The target is a DUF35 domain-containing protein from Bacillota.

Target sequence: MQKSIIRGYYEDLEQKKLIGKKCRKCGKITFPPTAICEHCGSREIDAFELSGEGELLFVSHSMAPPPNPRFNKIAPYAYGHVRLQEGVFVQGIITGVGIDPESLLEFYQKCPVKVVPDIIEAEGLSILAFKIK

Starting binder: QSEPEEIIKSNRRWARAMKPDINPEDRELVLALVPPPPPSPFASPEEREAFYSFYLAIKELLQ

Folding the sequences together gives this model.
């Protein structure tokens, strides 16, 4: 039985690897991984490891319990959009920053700032997050 | 073009490419890609749209 692509994504995160796909036809990268290239539709795509390094473009926060119970114990959290150095956009939890409005405003005004991956856990599942470099 | 517009386009493109791979038993794992995005009191309208675009793309993908 072949594992689904999404299950493989989380298994790789558990091993601290960020695995996307690189298209043999157009050369562009997809992350999180899919079965077909998001850019040109080709099925000729290969596993490609990303560094996860990039720039935090803008940040916000979660002030209330999230509707997804998986994240209840780690809320509240900062949440943001990152442009990875490999040229893809990813969003996720931002760790290591203050979640009070004053801290978040400060970081919002400082963006873009450099980030690195910080893989965290939510109810036993590895979750891609980012921390300030 | 603005980074929020690029992000929205990217999220929509990704969701279209992911749709063939979705099966029912993986729904929870797909939802976990997008921790619930809160409203941001500091974000511009475009930035808020970008925050919600991935969540909306995931919801549409999973219906």
């Amino acid at each position: 039985m072949q594992k689904s692509i999404i299950r493989g994504y989380y298994e790789d995160l558990e091993q601290k690897k960020l695995i996307g796909k690189k298209c043999r036809k157009c050369g562009k990268i997809t992350f999180p991984p899919t079965a077909i290239c998001e850019h040109c539709g080709s099925r000729e795509i290969d596993a490609f490891e990303l560094s996860g390094e990039g720039e935090l473009l803008f940040v916000s926060h979660s002030m209330a319990p999230p509707p997804n119970p998986r994240f209840n114990k780690i809320a509240p959290y900062a949440y943001g959009h990152v442009r990875l150095q490999e040229g893809v956009f990813v969003q996720g939890i931002i760790t290591g920053v203050g979640i009070d409005p004053e801290s978040l405003l400060e970081f919002y005004q400082k963006c873009p700032v450099k980030v690195v991956p910080d893989i965290i856990e939510a109810e036993g599942l590895s979750i891609l997050a980012f921390k300030i470099k | 073009q603005s980074e929020p517009e690029e992000i929205i386009k990217s999220n929509r493109r990704w969701a279209r490419a992911m749709k063939p791979d979705i099966n029912p038993e993986d729904r929870e794992l797909v939802l976990a890609l997008v921790p619930p995005p809160p409203p941001s009191p500091f974000a511009s309208p475009e930035e808020r749209e970008a925050f919600y675009s991935f969540y909306l793309a995931i919801k549409e993908l999973l219906q």

Every structure here is a computed model, and whether a mutation strengthens, weakens or preserves binding is likewise predicted rather than measured.

## Leu33Val

Does Leu33Val, in the binder's second helix, give stronger binding than the starting design?

Prediction: No, binding weakens. Leucine rests against the target's Ile6, Tyr9 and Pro32, while its backbone hydrogen-bonds to target Tyr10. Valine keeps only the backbone bond, probably because it is too short to reach this hydrophobic patch.

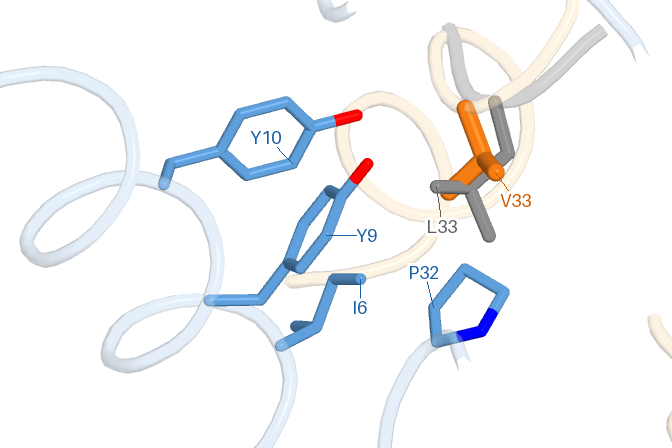
Leu33Val beside target Ile6, Tyr9, Tyr10 and Pro32, with the old side chain gray, the new one orange and target residues blue. Throughout, dashed lines are the polar contacts of just the one model drawn; the text counts only contacts that most of the models share.

## Phe51Asp

Does Phe51Asp, in the third helix, compromise binding?

Prediction: No, it improves it. Phenylalanine lies across the target's Phe58, Val59, Ser60, Tyr79, Gly80 and His81. Aspartate gives up that broad contact and hydrogen-bonds to His81, while the binder's Ala50 loses its own backbone bond to that histidine. A small polar partner may suit His81 better than a bulky ring does. This variant becomes the working design.

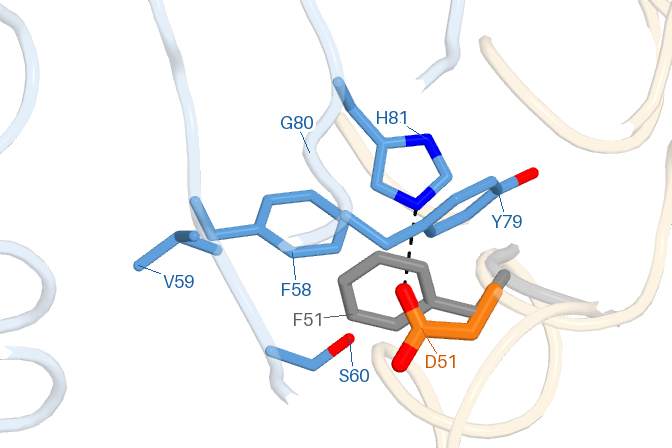
Phe51Asp with target Phe58, Ser60, Tyr79 and His81.

## Met18Glu

How is binding affected by Met18Glu, in the first helix?

Prediction: Hardly at all. Methionine touches the target's Ile6 and Thr34, and glutamate retains only Thr34. The contact with Ile6 from this position seems dispensable. The working design keeps methionine.

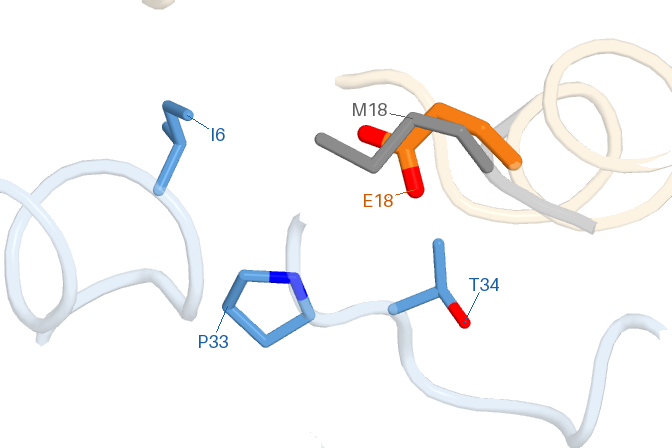
Met18Glu with target Ile6, Pro33 and Thr34.

## Leu33Met

Suppose we introduce Leu33Met. What happens to binding?

Prediction: It stays put. Methionine reproduces leucine's contacts with the target's Ile6, Tyr9 and Pro32, along with the backbone bond to Tyr10. Set beside valine, this suggests that the patch needs a nonpolar side chain with enough reach, whatever its exact shape. Leucine stays.

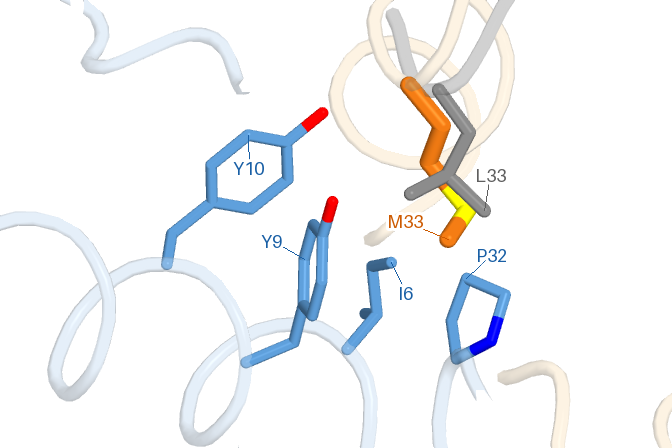
Leu33Met with target Ile6, Tyr9, Tyr10 and Pro32.

## Ile7Pro

Does Ile7Pro, in the first helix, bind more tightly than the working design?

Prediction: No, binding weakens sharply. Isoleucine nestles among the target's Phe58, His81 and Phe89, whereas proline only grazes His81. Nearby, binder Glu3 loses its salt bridge to target Arg83, and binder Glu6 leaves Phe89. Proline probably both empties the aromatic site and distorts the helix, since it has no backbone NH to donate.

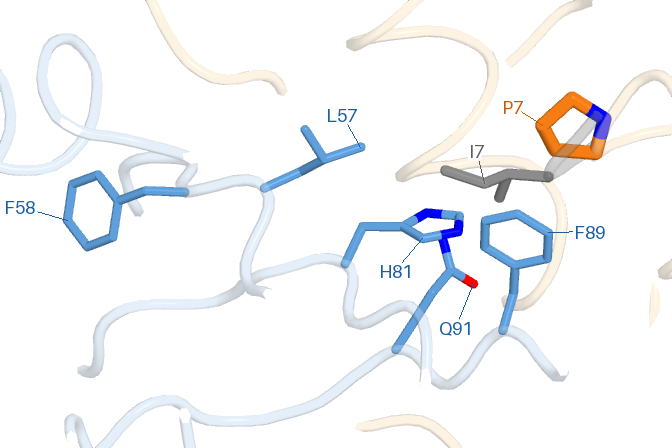
Ile7Pro with target Phe58, His81 and Phe89.

## Ser44Phe

Does Ser44Phe, in the loop before the third helix, cost any binding?

Prediction: No, it matches the working design. Serine only brushes the target's Tyr108, and phenylalanine does no more. A large ring apparently offers little where it finds no surface to settle against, and it is not kept.

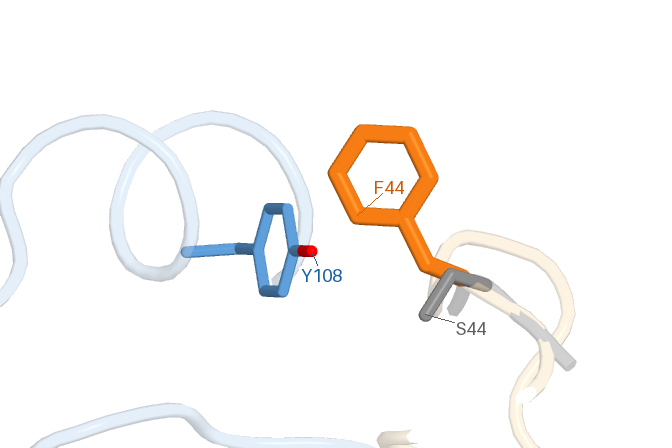
Ser44Phe near target Tyr108.

## Leu33Glu

How does binding respond to Leu33Glu?

Prediction: Very negatively. The modelled complex is too uncertain to say where glutamate sits or what it touches. Leucine lies against the target's Ile6, Tyr9 and Pro32, so a reasonable inference is that this patch rejects a charge, which is costly to strip of water. Glutamate is close to methionine in length, so reach alone seems insufficient.

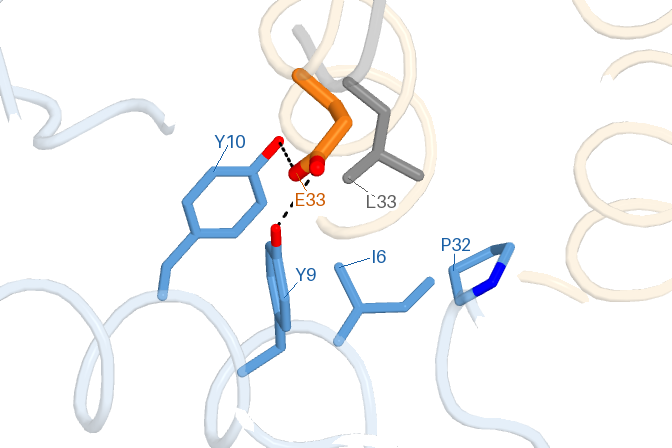
Leu33Glu with target Ile6, Tyr9, Tyr10 and Pro32.

## Ala32Glu and Phe42Leu

Now take Ala32Glu in the second helix together with Phe42Leu in the following loop. What happens to binding?

Prediction: It stays about level. Alanine only skims the target, while glutamate forms a salt bridge with target Arg70, hydrogen-bonds to Asn68 and touches Leu125. At binder position 42, leucine keeps the target's Leu104 and Leu105 but loses Tyr108. Binder Pro36 also loses its backbone bond to target Tyr77. Gains and losses may cancel, though neither mutation is tested alone, and neither is carried forward.

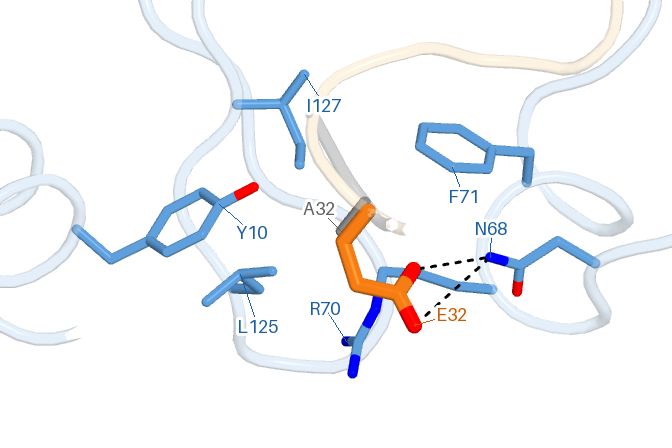
Ala32Glu with target Tyr10, Asn68, Arg70 and Leu125.

## Ile7Lys

Does Ile7Lys bring about stronger binding?

Prediction: No, binding is far weaker. Lysine touches the target's Phe89 and Gln91 and hydrogen-bonds to the Phe89 backbone, but it abandons isoleucine's contacts with Phe58 and His81. Lysine is comfortable in a helix, so the likely fault it shares with proline is leaving the aromatic site unfilled.

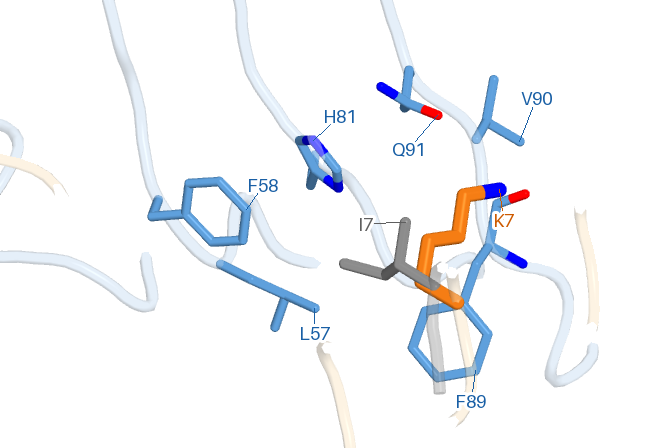
Ile7Lys with target Phe58, His81, Phe89 and Gln91.

## Leu33Ala

Does Leu33Ala compromise binding relative to the working design?

Prediction: Yes, it does. Like valine, alanine preserves the backbone bond to the target's Tyr10 and loses Ile6, Tyr9 and Pro32. Alanine favors helices, which points to missing side-chain contact as the cause. The penalty is smaller than for glutamate, suggesting that a gap here is easier to bear than a charge.

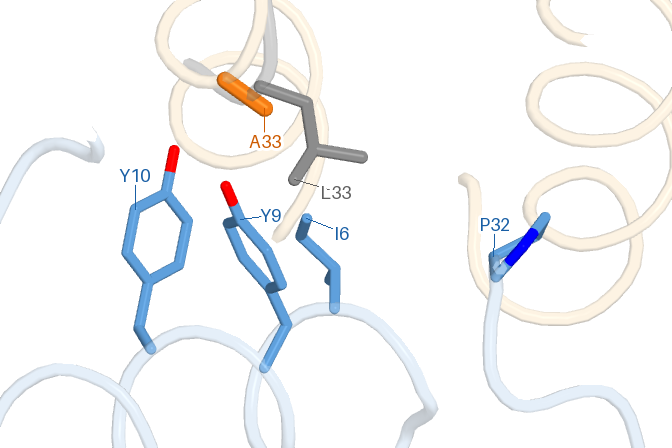
Leu33Ala with target Ile6, Tyr9, Tyr10 and Pro32.

## Pro36Ala and Ala43Leu

How is binding affected by Pro36Ala and Ala43Leu, both in the binder's proline-rich loop?

Prediction: Positively. Pro36 lies against the target's Pro66, Pro67, Asn68 and Phe71, whereas alanine contacts target Tyr79, and the backbone bond to target Tyr77 passes to binder Pro35. At position 43, alanine scarcely reaches the target's Tyr108, but leucine settles against both Tyr108 and Ser60. Binder Ser40 also gains a hydrogen bond to the backbone of target His61.

The loop seems to reseat itself while gaining a hydrophobic contact, although the credit cannot be divided between the mutations. Both enter the working design.

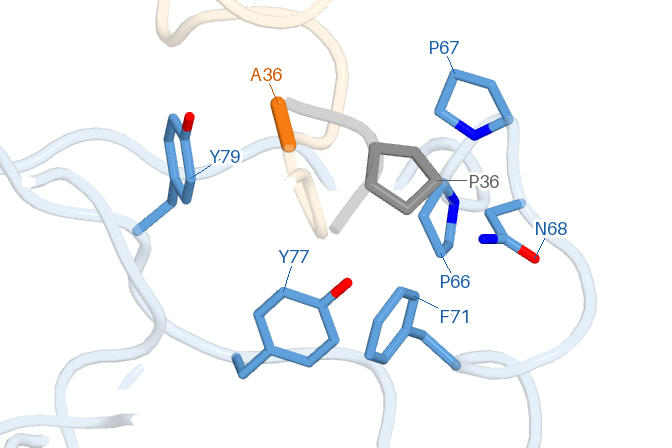
Pro36Ala with target Pro66, Pro67, Asn68, Phe71, Tyr77 and Tyr79.

## Tyr55Trp

Suppose Tyr55Trp goes into the third helix. What happens to binding?

Prediction: It holds steady. Both rings lean on the target's Pro67, and the larger one finds no additional partner. Extra aromatic surface appears to earn nothing here, so tyrosine remains.

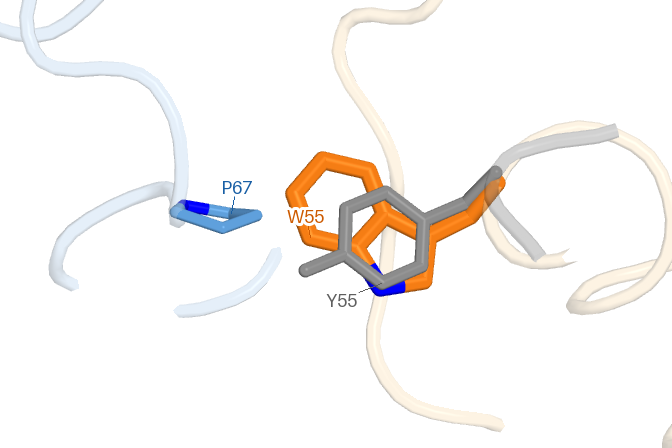
Tyr55Trp beside target Pro67.

## Glu6Val

Does Glu6Val, in the first helix, strengthen binding?

Prediction: No, binding weakens. Glutamate and valine both touch the target's Phe89, so the local contacts do not explain the result. Farther off, binder Leu33 loses target Pro32, while binder Glu28 gains hydrogen bonds to target Asn68. Valine's poorer fit to helical geometry may contribute.

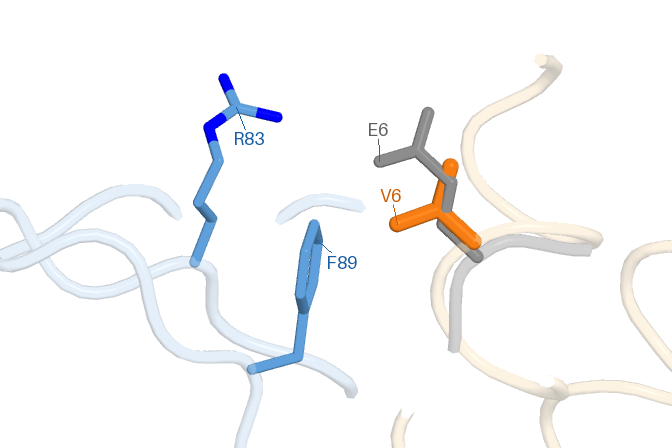
Glu6Val with target Arg83 and Phe89.

## Tyr55Arg

Does Tyr55Arg set binding back?

Prediction: No, it is an improvement. Arginine gives up tyrosine's contact with the target's Pro67 and finds no lasting partner. Elsewhere, binder Ser10 meets target Phe89, the backbone of binder Leu31 bonds to target Asn68, and binder Pro38 forms a backbone-to-backbone bond with target Ser62. Some contacts also go, including the salt bridge from binder Glu28 to target Arg70.

The benefit appears indirect. Perhaps removing the ring, which tryptophan does not do, lets the binder sit differently. Arg55 joins the working design.

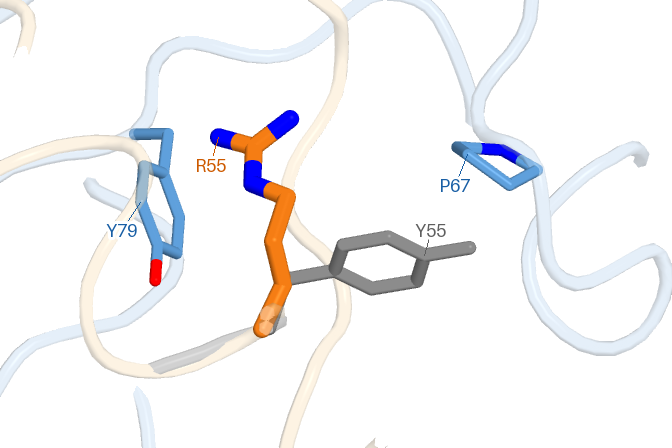
Tyr55Arg with target Pro67 and Tyr79.

## Pro35Arg and Ala36Val

What effect do the loop mutations Pro35Arg and Ala36Val have on binding?

Prediction: A negative one. Arginine keeps proline's contacts with the target's Phe71, Tyr77, Tyr79 and Ile93, reaches Ile127 and hydrogen-bonds to the Leu128 backbone. Valine, like alanine, touches target Tyr79. However, binder Leu33 loses its hold on target Tyr9 and Tyr10, and binder Leu31 its bond to target Asn68. The pair may dislodge the end of the second helix, though neither mutation can be blamed alone.

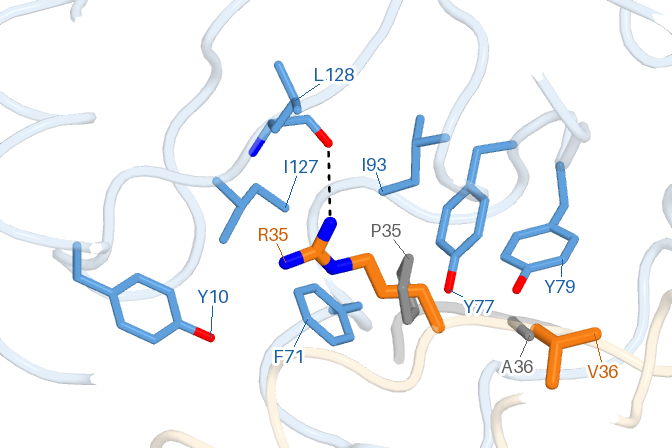
Pro35Arg and Ala36Val with target Phe71, Tyr77, Tyr79, Ile93, Ile127 and Leu128.

## Leu62Ile

Consider Leu62Ile, near the binder's C-terminus. What happens to binding?

Prediction: It is essentially unchanged. Neither side chain keeps in contact with the target, so a neutral result is unsurprising for such similar residues. The bond between the backbones of binder Pro38 and target Ser62 disappears without evident cost. Leucine is retained.

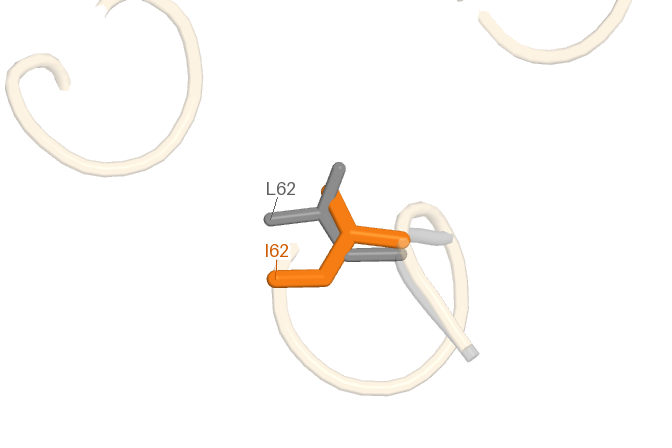
Leu62Ile, with no target residue close enough to draw.

## Glu47Ile

Does Glu47Ile, in the third helix, outdo the working design?

Prediction: No, binding weakens. Both side chains lie against the target's Phe58 and Tyr108, but only glutamate can hydrogen-bond to the tyrosine hydroxyl. The contacts of binder Ser10, Leu31 and Pro38 that arrived with Arg55 also vanish. The site seems to reward glutamate's combination of a nonpolar stem and a polar tip.

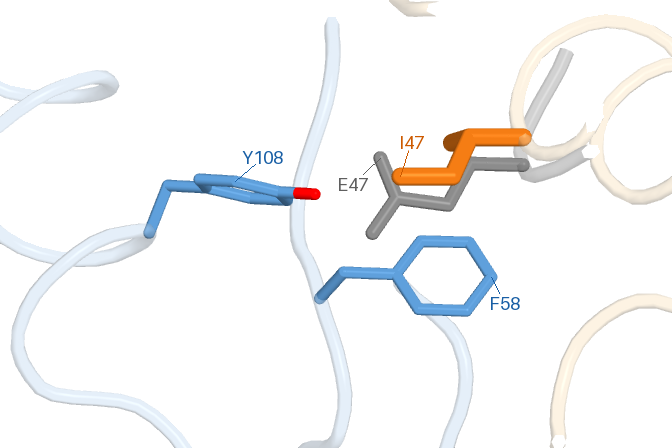
Glu47Ile with target Phe58 and Tyr108.

## Leu31Glu and Tyr52Leu

Do Leu31Glu in the second helix and Tyr52Leu in the third compromise binding?

Prediction: No, the variant matches the working design. Position 31 bonds to the target's Asn68 through its backbone, which glutamate supplies just as leucine does. Neither tyrosine nor leucine at 52 makes a persistent target contact. The pair is probably tolerated because the interface uses neither side chain, and it is not adopted.

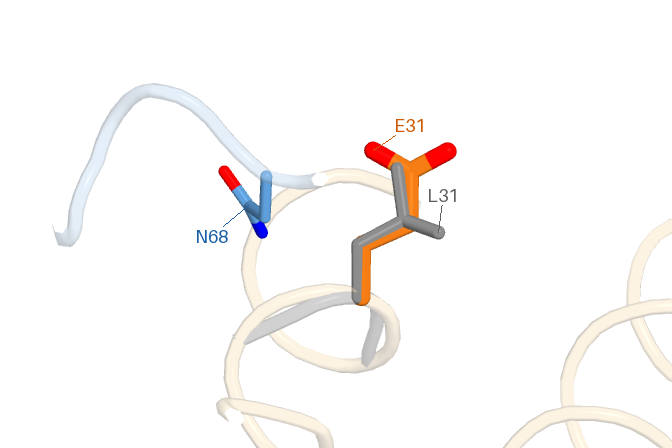
Leu31Glu beside target Asn68.

## What the target wants

The best design carries Pro36Ala, Ala43Leu, Phe51Asp and Tyr55Arg. It is predicted to bind far better than the starting design, with a confidently modelled interface.

Final binder: QSEPEEIIKSNRRWARAMKPDINPEDRELVLALVPAPPPSPFLSPEEREADYSFRLAIKELLQ

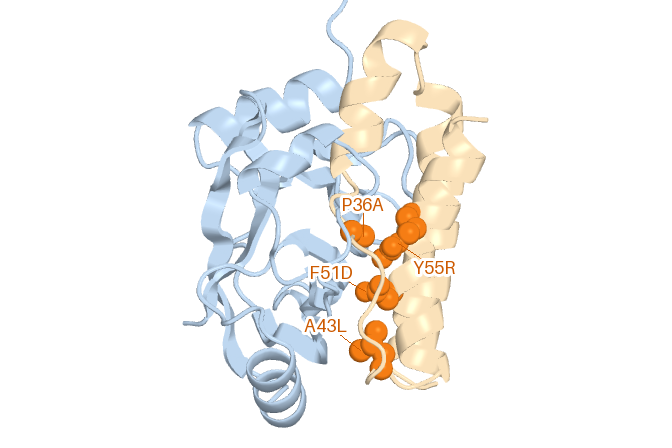
The final complex, with the target pale blue, the binder pale orange and the side chains that differ from the start as orange spheres.

The predictions favor keeping the binder's hydrophobic anchors filled. Position 7 wants isoleucine among the target's Phe58, His81 and Phe89. Position 33 wants a long nonpolar side chain, leucine or methionine, by the target's Ile6 and Tyr9. In the loop, the favored arrangement puts binder Pro35 and Ala36 against target Tyr79, and binder Phe42 and Leu43 against target Tyr108, although these positions are only tested in pairs.

Polar residues are favored where they have a partner: binder Asp51 with target His81, and binder Glu47 with target Tyr108. Glutamate is also preferred to valine at binder position 6, and arginine to an aromatic ring at 55, for less clear reasons. The final model further uses binder Trp14 against target Pro32, Thr34 and Glu38, and salt bridges from binder Glu3, Arg13 and Asp26 to target Arg83, Glu38 and Arg7, respectively. None of these is tested by mutation.

Above all, the predictions argue against proline or lysine at binder position 7 and glutamate at 33, followed by short side chains at 33. Added bulk at 44 or 55 brings no expected gain, and a richer set of contacts at one position can come at the expense of its neighbors.